The target is an AMP-dependent synthetase/ligase domain-containing protein from Acidobacteriota.

Target sequence: MREVKNLMADDLISTIYRERIRAARTRRFDLNAVAKASSIIIMHTLLGIELKIGRCRILCPDLTTAKYLSVFARLGVQTVAVPYDITQISRLAEDLDSSFSKMLLLTASLSTDHGERILKRAVNALIKDQRDEINSIGSGPAVPQFNQNTKQRRPQNS

Starting nanobody, numbered sequentially along the chain: QVQLVETGGGLVQPGGSLKLSCAASGSSFSNFLMGWYRQAPGKQRELVATMASSGYKLSEDSVKGRFTISRDNAKNTVYLQMNSLKPEDTAVYYCNALREVADFPSYWGQGTQVTVSS

Co-folded model of the target and the binder:
């Protein structure tokens, strides 16, 4: 696990989240995801774009946001910060998906001398590590906070 | 449940080429990391090449430039094109599918023998 994180360096999902996502204007999004979902599917329905996480369905604002959220659903993150800027979301979604894939590939490569059980354990440990780091960093408010003396804060709403 | 069937192995002279195929059934390729591994007699199974559902791929240094992994999602099939084969490439080649979600179960094929000899 530690060697994979060292090889990943700035490509880690938690690093992208801390340095690129939480550095932007973001809002909180509740995935309400279950850990270890059996499937993660983006669907085009009569209601719009839905992200299915196992048996749960989440209406997404658009396809780009659904792709972004799907990476965090794979980590089992339940609440995540989402940038307001759709062009940032698009670039981040690609980088996040590549980061997840690289993490799996490096873990597989470094575990070839070990049994399949050790590989699965290493992957699950990395997933939990990344989830815990993202949860520790937090998702922020549902609406970006301003330092304004006259502005009323609205209750957080999904 | 995913079942994997490898084909395309055989006997080939040094410098020759083979193309291995691995057909998956029981589920679509979405959310699967597909890979080729090999095991020579008396050695542990080793990674040869992998390709994630995103298209990101990685090959072992000893086969870079000679082996190419590819996939055809419409056919649920992954391929390994092996060129410039050497005697040290002799092994049983296994296809592996690792689900990228849901506790990361993996599935293995039965293997196909590749023998590189004069």
């Amino acid at each position: 696990m530690r060697e994979v994180k060292n090889l990943m360096a700035d490509d880690l999902i938690s690093t992208i989240y801390r340095e690129r996502i939480r550095a932007a204007r973001t809002r909180r999004f509740d995935l309400n995801a279950v850990a270890k979902a059996s499937s993660i599917i983006i669907m085009h329905t009569l209601l719009g774009i839905e992200l299915k996480i196992g048996r749960c369905r989440i209406l997404c604002p658009d396809l780009t946001t659904a792709k972004y959220l799907s990476v965090f659903a794979r980590l089992g993150v339940q609440t995540v910060a989402v940038p307001y800027d759709i062009t940032q979301i698009s670039r981040l979604a690609e980088d996040l998906d590549s980061s997840f894939s690289k993490m799996l590939l490096l873990t597989a490569s470094l575990s070839t001398d070990h049994g399949e059980r050790i590989l699965k354990r290493a992957v699950n440990a990395l997933i939990k590590d990344q989830r815990d780091e993202i949860n520790s960093i937090g998702s922020g408010p549902a609406v970006p906070q301003f330092n304004q003396n006259t502005k009323q804060r609205r209750p957080q709403n999904s | 449940q995913v079942q994997l069937v490898e084909t395309g192995g055989g006997l080939v002279q040094p410098g020759g080429s083979l193309k291995l195929s691995c057909a998956a059934s029981g589920s679509s390729f979405s959310n699967f990391l597909m890979g080729w591994y090999r095991q020579a007699p008396g050695k542990q199974r080793e990674l040869v090449a992998t390709m994630a559902s995103s298209g990101y791929k990685l090959s072992e240094d000893s086969v870079k430039g000679r082996f190419t992994i590819s996939r055809d999602n419409a056919k649920n099939t992954v391929y390994l094109q092996m060129n410039s084969l050497k005697p040290e490439d002799t092994a049983v080649y296994y296809c592996n599918a690792l689900r990228e979600v849901a506790d990361f179960p993996s599935y293995w094929g039965q293997g196909t023998q590749v023998t590189v000899s004069s």

All structures and binding changes are computed predictions, unconfirmed by measurement.

## Mutant 1

With p.Tyr56Arg, p.Glu100Ile and p.Pro105Ile introduced into the starting binder, the initial template, predicted affinity falls. In the template, CDR2 Tyr56 rests on target Lys102, while in CDR3, Glu100 forms a salt bridge with target Arg74 and Pro105 grazes target Lys120. The mutant cannot be placed reliably; losing the salt bridge and adding positive charge near a lysine may both contribute.

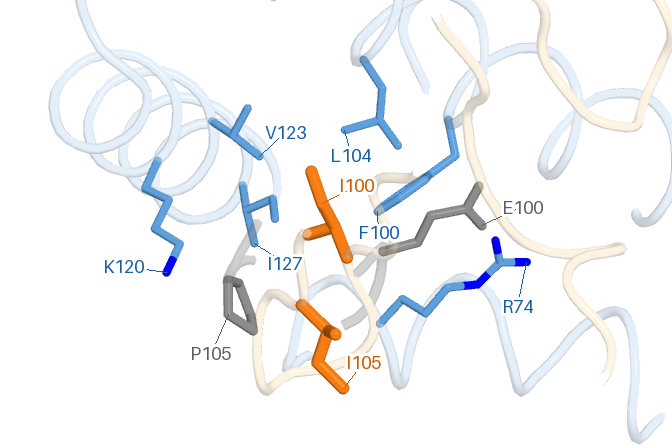
The changes p.Glu100Ile and p.Pro105Ile near target Arg74 and Lys120, with old side chains gray, new ones orange and target residues blue. In every panel, a dashed line is a polar contact in that particular model; a bond that most other predictions lack is treated as absent in the text.

## Mutant 2

Modeling suggests that p.Ala52Tyr with p.Leu58Val loosens binding. The original CDR2 residues lie against a target helix, at Ser101 and Leu105 respectively. No dependable complex emerges, but tyrosine may crowd the first site and valine fall short of the second.

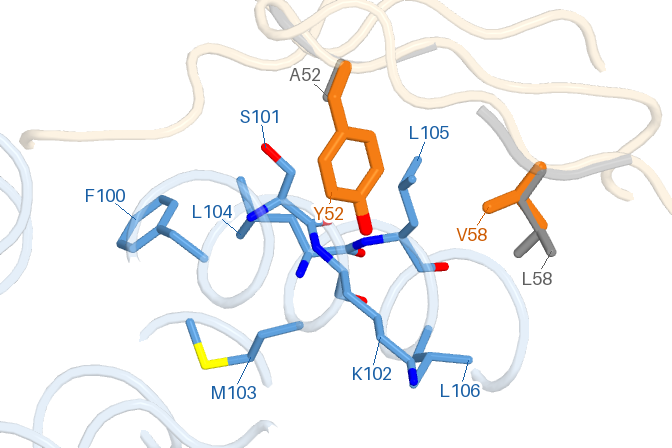
The changes p.Ala52Tyr and p.Leu58Val, overlaid on the template pose, near target Ser101 and Leu105.

## Mutant 3

The CDR1 change p.Asn31Tyr greatly improves predicted binding. Asparagine only brushes target Ile40, whereas tyrosine packs against target Ile40 and Arg74 and hydrogen-bonds to Ser70. The ring apparently fills unused space and carries its hydroxyl to a polar partner. Elsewhere, binder Tyr56 gains a hydrogen bond to target Ser98. This mutant becomes the template.

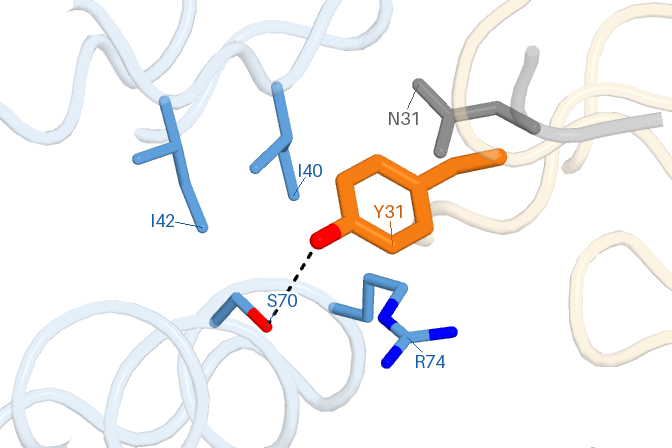
The change p.Asn31Tyr beside target Ile40, Ser70 and Arg74.

## Mutant 4

The binder is changed by p.Phe104Tyr, and severe impairment of binding is predicted. CDR3 Phe104 nestles among target Phe100, Leu104, Val123, Asn124 and Ile127; tyrosine merely skims target Lys120 and Asn124. A backbone hydrogen bond between binder Ala102 and target Arg74 also disappears. In this template, the largely nonpolar patch seems to accommodate the hydroxyl poorly.

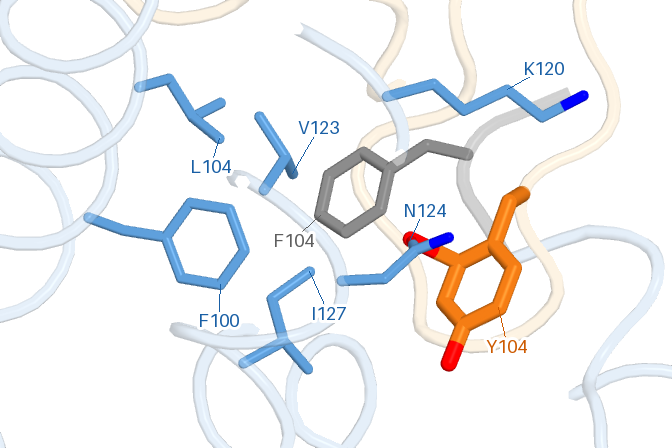
The change p.Phe104Tyr with target Phe100, Leu104, Val123 and Ile127.

## Mutant 5

With p.Leu33Ile, p.Ser53Asn and p.Val101Ile introduced, computed affinity drops sharply. Binder residue 33 packs more fully against target Leu104 and Leu105, residue 53 loses its faint contact with target Arg74, and residue 101 moves from target Ile40 to Arg74. The binder shifts, gaining framework contacts but losing those of its Tyr31. That loss may explain the decline, although no single change can be blamed.

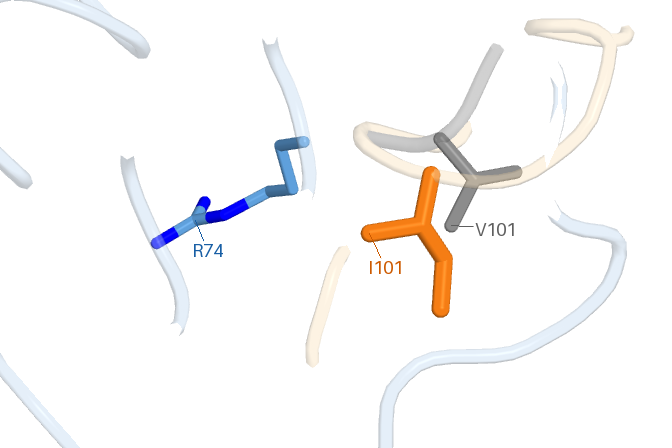
The change p.Val101Ile near target Arg74, with the template overlaid on the new pose.

## Mutant 6

The modeled complex suggests that p.Tyr31Asn with p.Ser54Tyr loosens binding considerably. Binder Asn31 touches target Ile40 and hydrogen-bonds to its backbone, but no longer engages Ser70 or Arg74. Binder residue 54 exchanges a hydrogen bond to target Ser101 for packing against Ile42, and the pose moves. Reversing the earlier gain probably accounts for part of the loss.

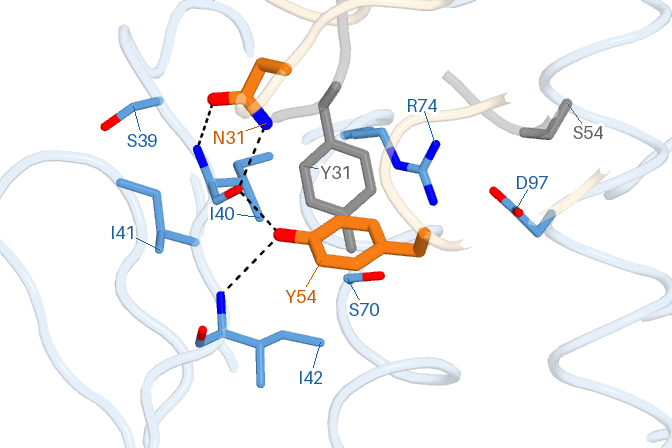
The changes p.Tyr31Asn and p.Ser54Tyr with target Ile40, Ile42, Ser70 and Arg74.

## Mutant 7

Together, p.Tyr31Arg and p.Glu100Leu greatly weaken predicted binding. Both original residues contact target Arg74, one by packing and one by a salt bridge. The mutant's placement is uncertain, but removing an acidic partner while bringing in another arginine plausibly makes this site repulsive.

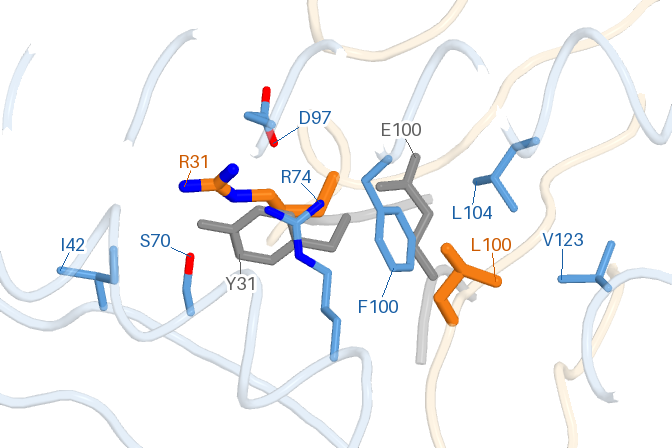
The changes p.Tyr31Arg and p.Glu100Leu around target Ser70, Arg74 and Leu104.

## Mutant 8

The binder receives p.Leu33Met, p.Ser54Asp and p.Tyr56Phe; what follows is a large predicted impairment. In the template, Leu33 lightly touches target Leu104 and Leu105, while binder Ser54 and Tyr56 hydrogen-bond to target Ser101 and Ser98 respectively. Removing both hydroxyls may loosen the hold on this helix, though there is no reliable structure to show it.

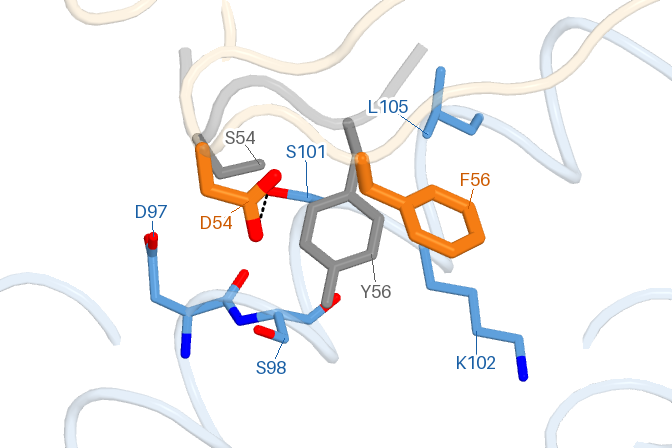
The changes p.Tyr56Phe and p.Ser54Asp near target Asp97, Ser98 and Ser101.

## Mutant 9

With p.Tyr31Asn and p.Arg99Asp introduced, expected affinity falls steeply. Template Arg99 lies along target Ser38 and Ser39, hydrogen-bonding to the Ser38 backbone. The shorter, acidic aspartate may lose this loop, compounding the removal of the binder's Tyr31 ring, but the new contacts cannot be assigned confidently.

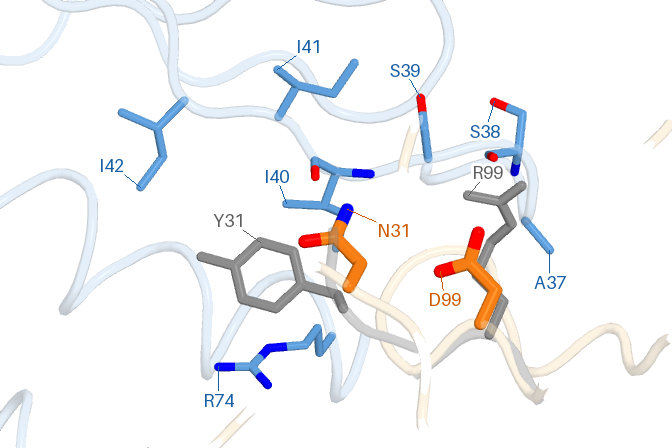
The changes p.Tyr31Asn and p.Arg99Asp, overlaid on the template pose, near target Ser38, Ile40 and Arg74.

## Mutant 10

The modeled complex suggests that p.Leu98Arg, p.Phe104Tyr and p.Ser106Thr, all in CDR3, tighten binding. Binder residue 98 trades packing against target Lys120 for a salt bridge with Glu116, while binder residue 106 gives up its hydrogen bond to that glutamate. Binder Tyr104 now settles against target Leu104, Leu119, Lys120 and Val123. Since this tyrosine alone is harmful in mutant 4, its companions probably help it sit differently. All three changes enter the template.

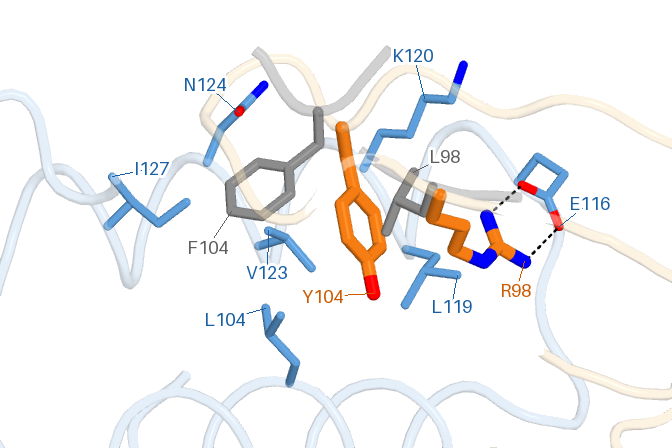
The changes p.Phe104Tyr and p.Leu98Arg with target Glu116, Leu119, Lys120 and Val123.

## Mutant 11

The CDR2 pair p.Met51Leu and p.Lys57Thr improves predicted binding. Both original residues graze target Leu105; afterward, threonine still does, and the new leucine has no persistent target contact. These contacts do not explain the gain. Both changes are carried into the template.

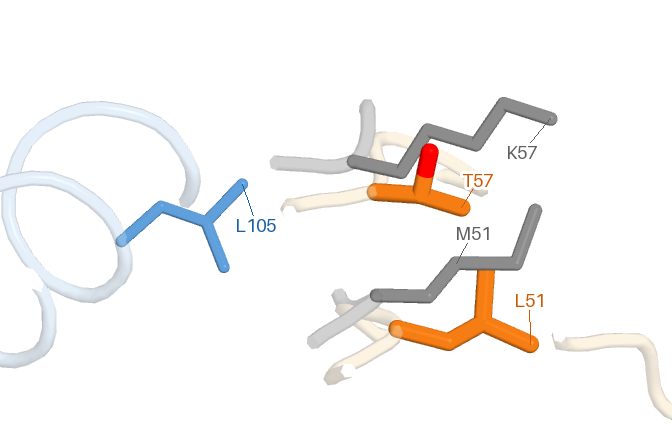
The changes p.Lys57Thr and p.Met51Leu beside target Leu105.

## Mutant 12

The binder is changed by p.Tyr56Phe, with essentially no net effect on computed binding. The hydrogen bond to target Ser98 is lost, but the ring still lies against target Ser98 and Lys102. Packing therefore seems to matter more here than the hydroxyl.

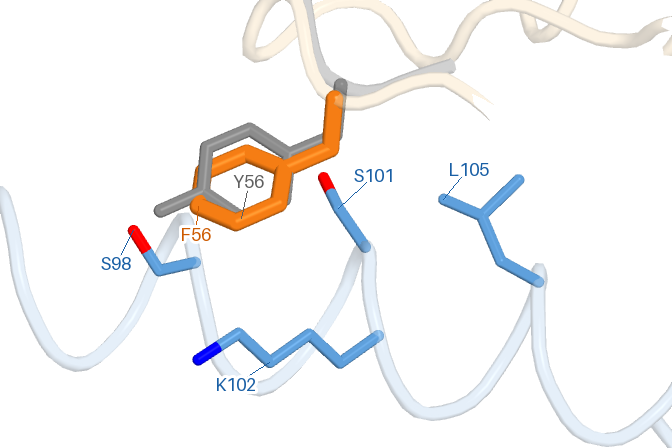
The change p.Tyr56Phe beside target Ser98 and Lys102.

## Mutant 13

With p.Ser30Thr, p.Val101Pro and p.Pro105Ser introduced, predicted affinity declines sharply. Template Ser30 contacts target Ile41 and template Val101 contacts target Arg74, whereas Pro105 has no steady partner. No clear binding arrangement is found for the mutant. Proline restricts the backbone, so adding one and removing another may reshape CDR3.

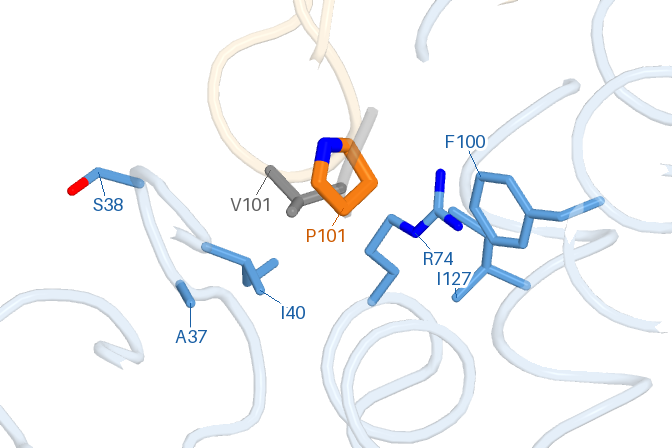
The change p.Val101Pro near target Ile40 and Arg74.

## Mutant 14

Modeling suggests that p.Ser30Met, p.Leu33Ile and p.Asp103Glu greatly loosen binding. The original residues respectively touch target Ile41, pack against target Leu104 and make a backbone hydrogen bond to target Asn124. Two of the changes are chemically conservative, but without a trustworthy pose the cause remains unresolved.

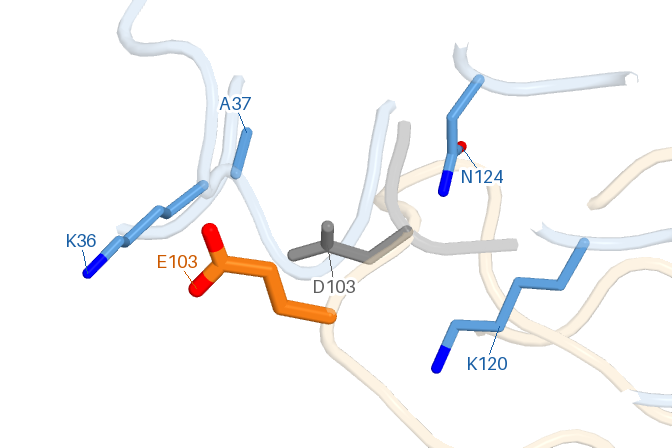
The change p.Asp103Glu near target Lys36, Lys120 and Asn124.

## Mutant 15

Alone, p.Tyr31Arg weakens predicted binding. Tyrosine's packing and its hydrogen bond to target Ser70 give way to a salt bridge with target Asp97, which leaves the new positive charge close to target Arg74. The ion pair apparently cannot offset this repulsion and the missing ring.

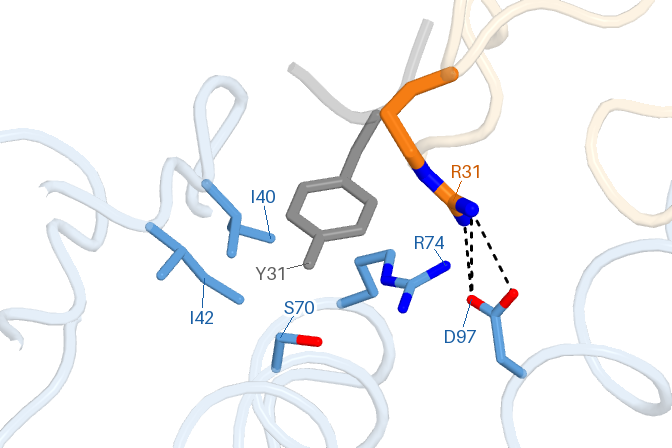
The change p.Tyr31Arg with target Ser70, Arg74 and Asp97.

## Mutant 16

The binder receives p.Ser30Ile and p.Arg98Lys, and the predicted consequence is severe impairment. Binder Ile30 keeps the contact with target Ile41, while binder Lys98 retains the salt bridge to target Glu116 and adds packing against Leu119. Nothing in these contacts accounts for the loss.

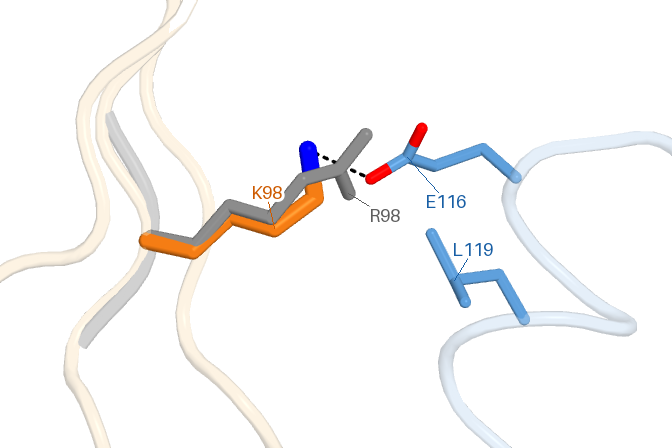
The change p.Arg98Lys beside target Glu116 and Leu119.

## Mutant 17

With p.Ser28Asn and p.Arg98Lys introduced, computed affinity falls. Binder residue 28 stays against target Ile41, but lysine forms no salt bridge here and only brushes target Glu116 and Leu119. Both lysine mutants fare worse, suggesting that arginine's broader charged group suits the site, although neither isolates that change.

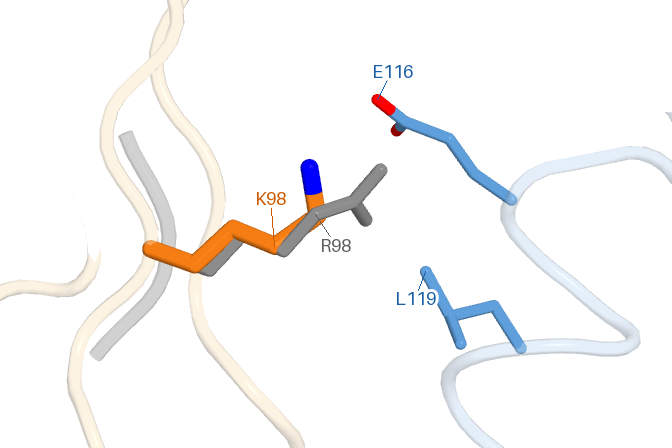
The change p.Arg98Lys with target Glu116 and Leu119.

## Final design and target preferences

Mutant 11 is the best design overall, with predicted binding far better than at the start. It carries p.Asn31Tyr, p.Met51Leu, p.Lys57Thr, p.Leu98Arg, p.Phe104Tyr and p.Ser106Thr.

Final sequence: QVQLVETGGGLVQPGGSLKLSCAASGSSFSYFLMGWYRQAPGKQRELVATLASSGYTLSEDSVKGRFTISRDNAKNTVYLQMNSLKPEDTAVYYCNARREVADYPTYWGQGTQVTVSS

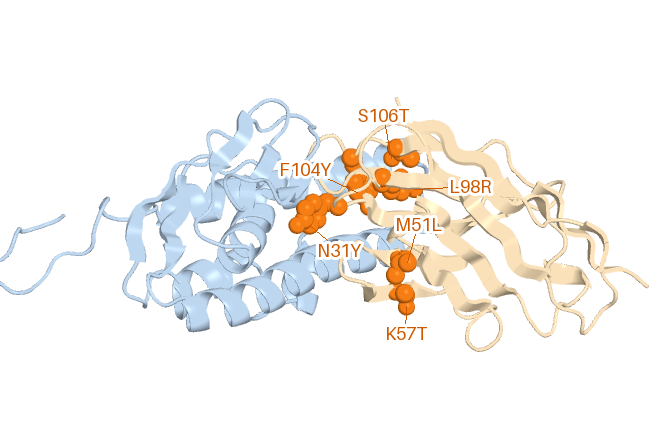
The final complex, with the target pale blue, the binder pale orange and side chains that differ from the start as orange spheres.

The predictions most clearly favor tyrosine at binder position 31, offering a ring to target Ile40 and Arg74 and a hydroxyl to Ser70. Combined changes also point toward complementary charges: binder Glu100 opposite target Arg74, and binder Arg98 opposite target Glu116. At binder position 104, an aromatic ring covers target Leu104 and Val123, with tyrosine favored only alongside binder Arg98 and Thr106.

Along the target helix from Ser98 to Ser109, the preferred binder keeps small residues at 52 and 54, either tyrosine or phenylalanine at 56, and leucines at 33 and 58. The predictions disfavor positive charge near target Arg74 and any loss of the binder's Tyr31 contacts. Less certainly, because these changes never appear alone, they also argue against bulky residues at binder positions 52 and 54 and against moving the CDR3 proline.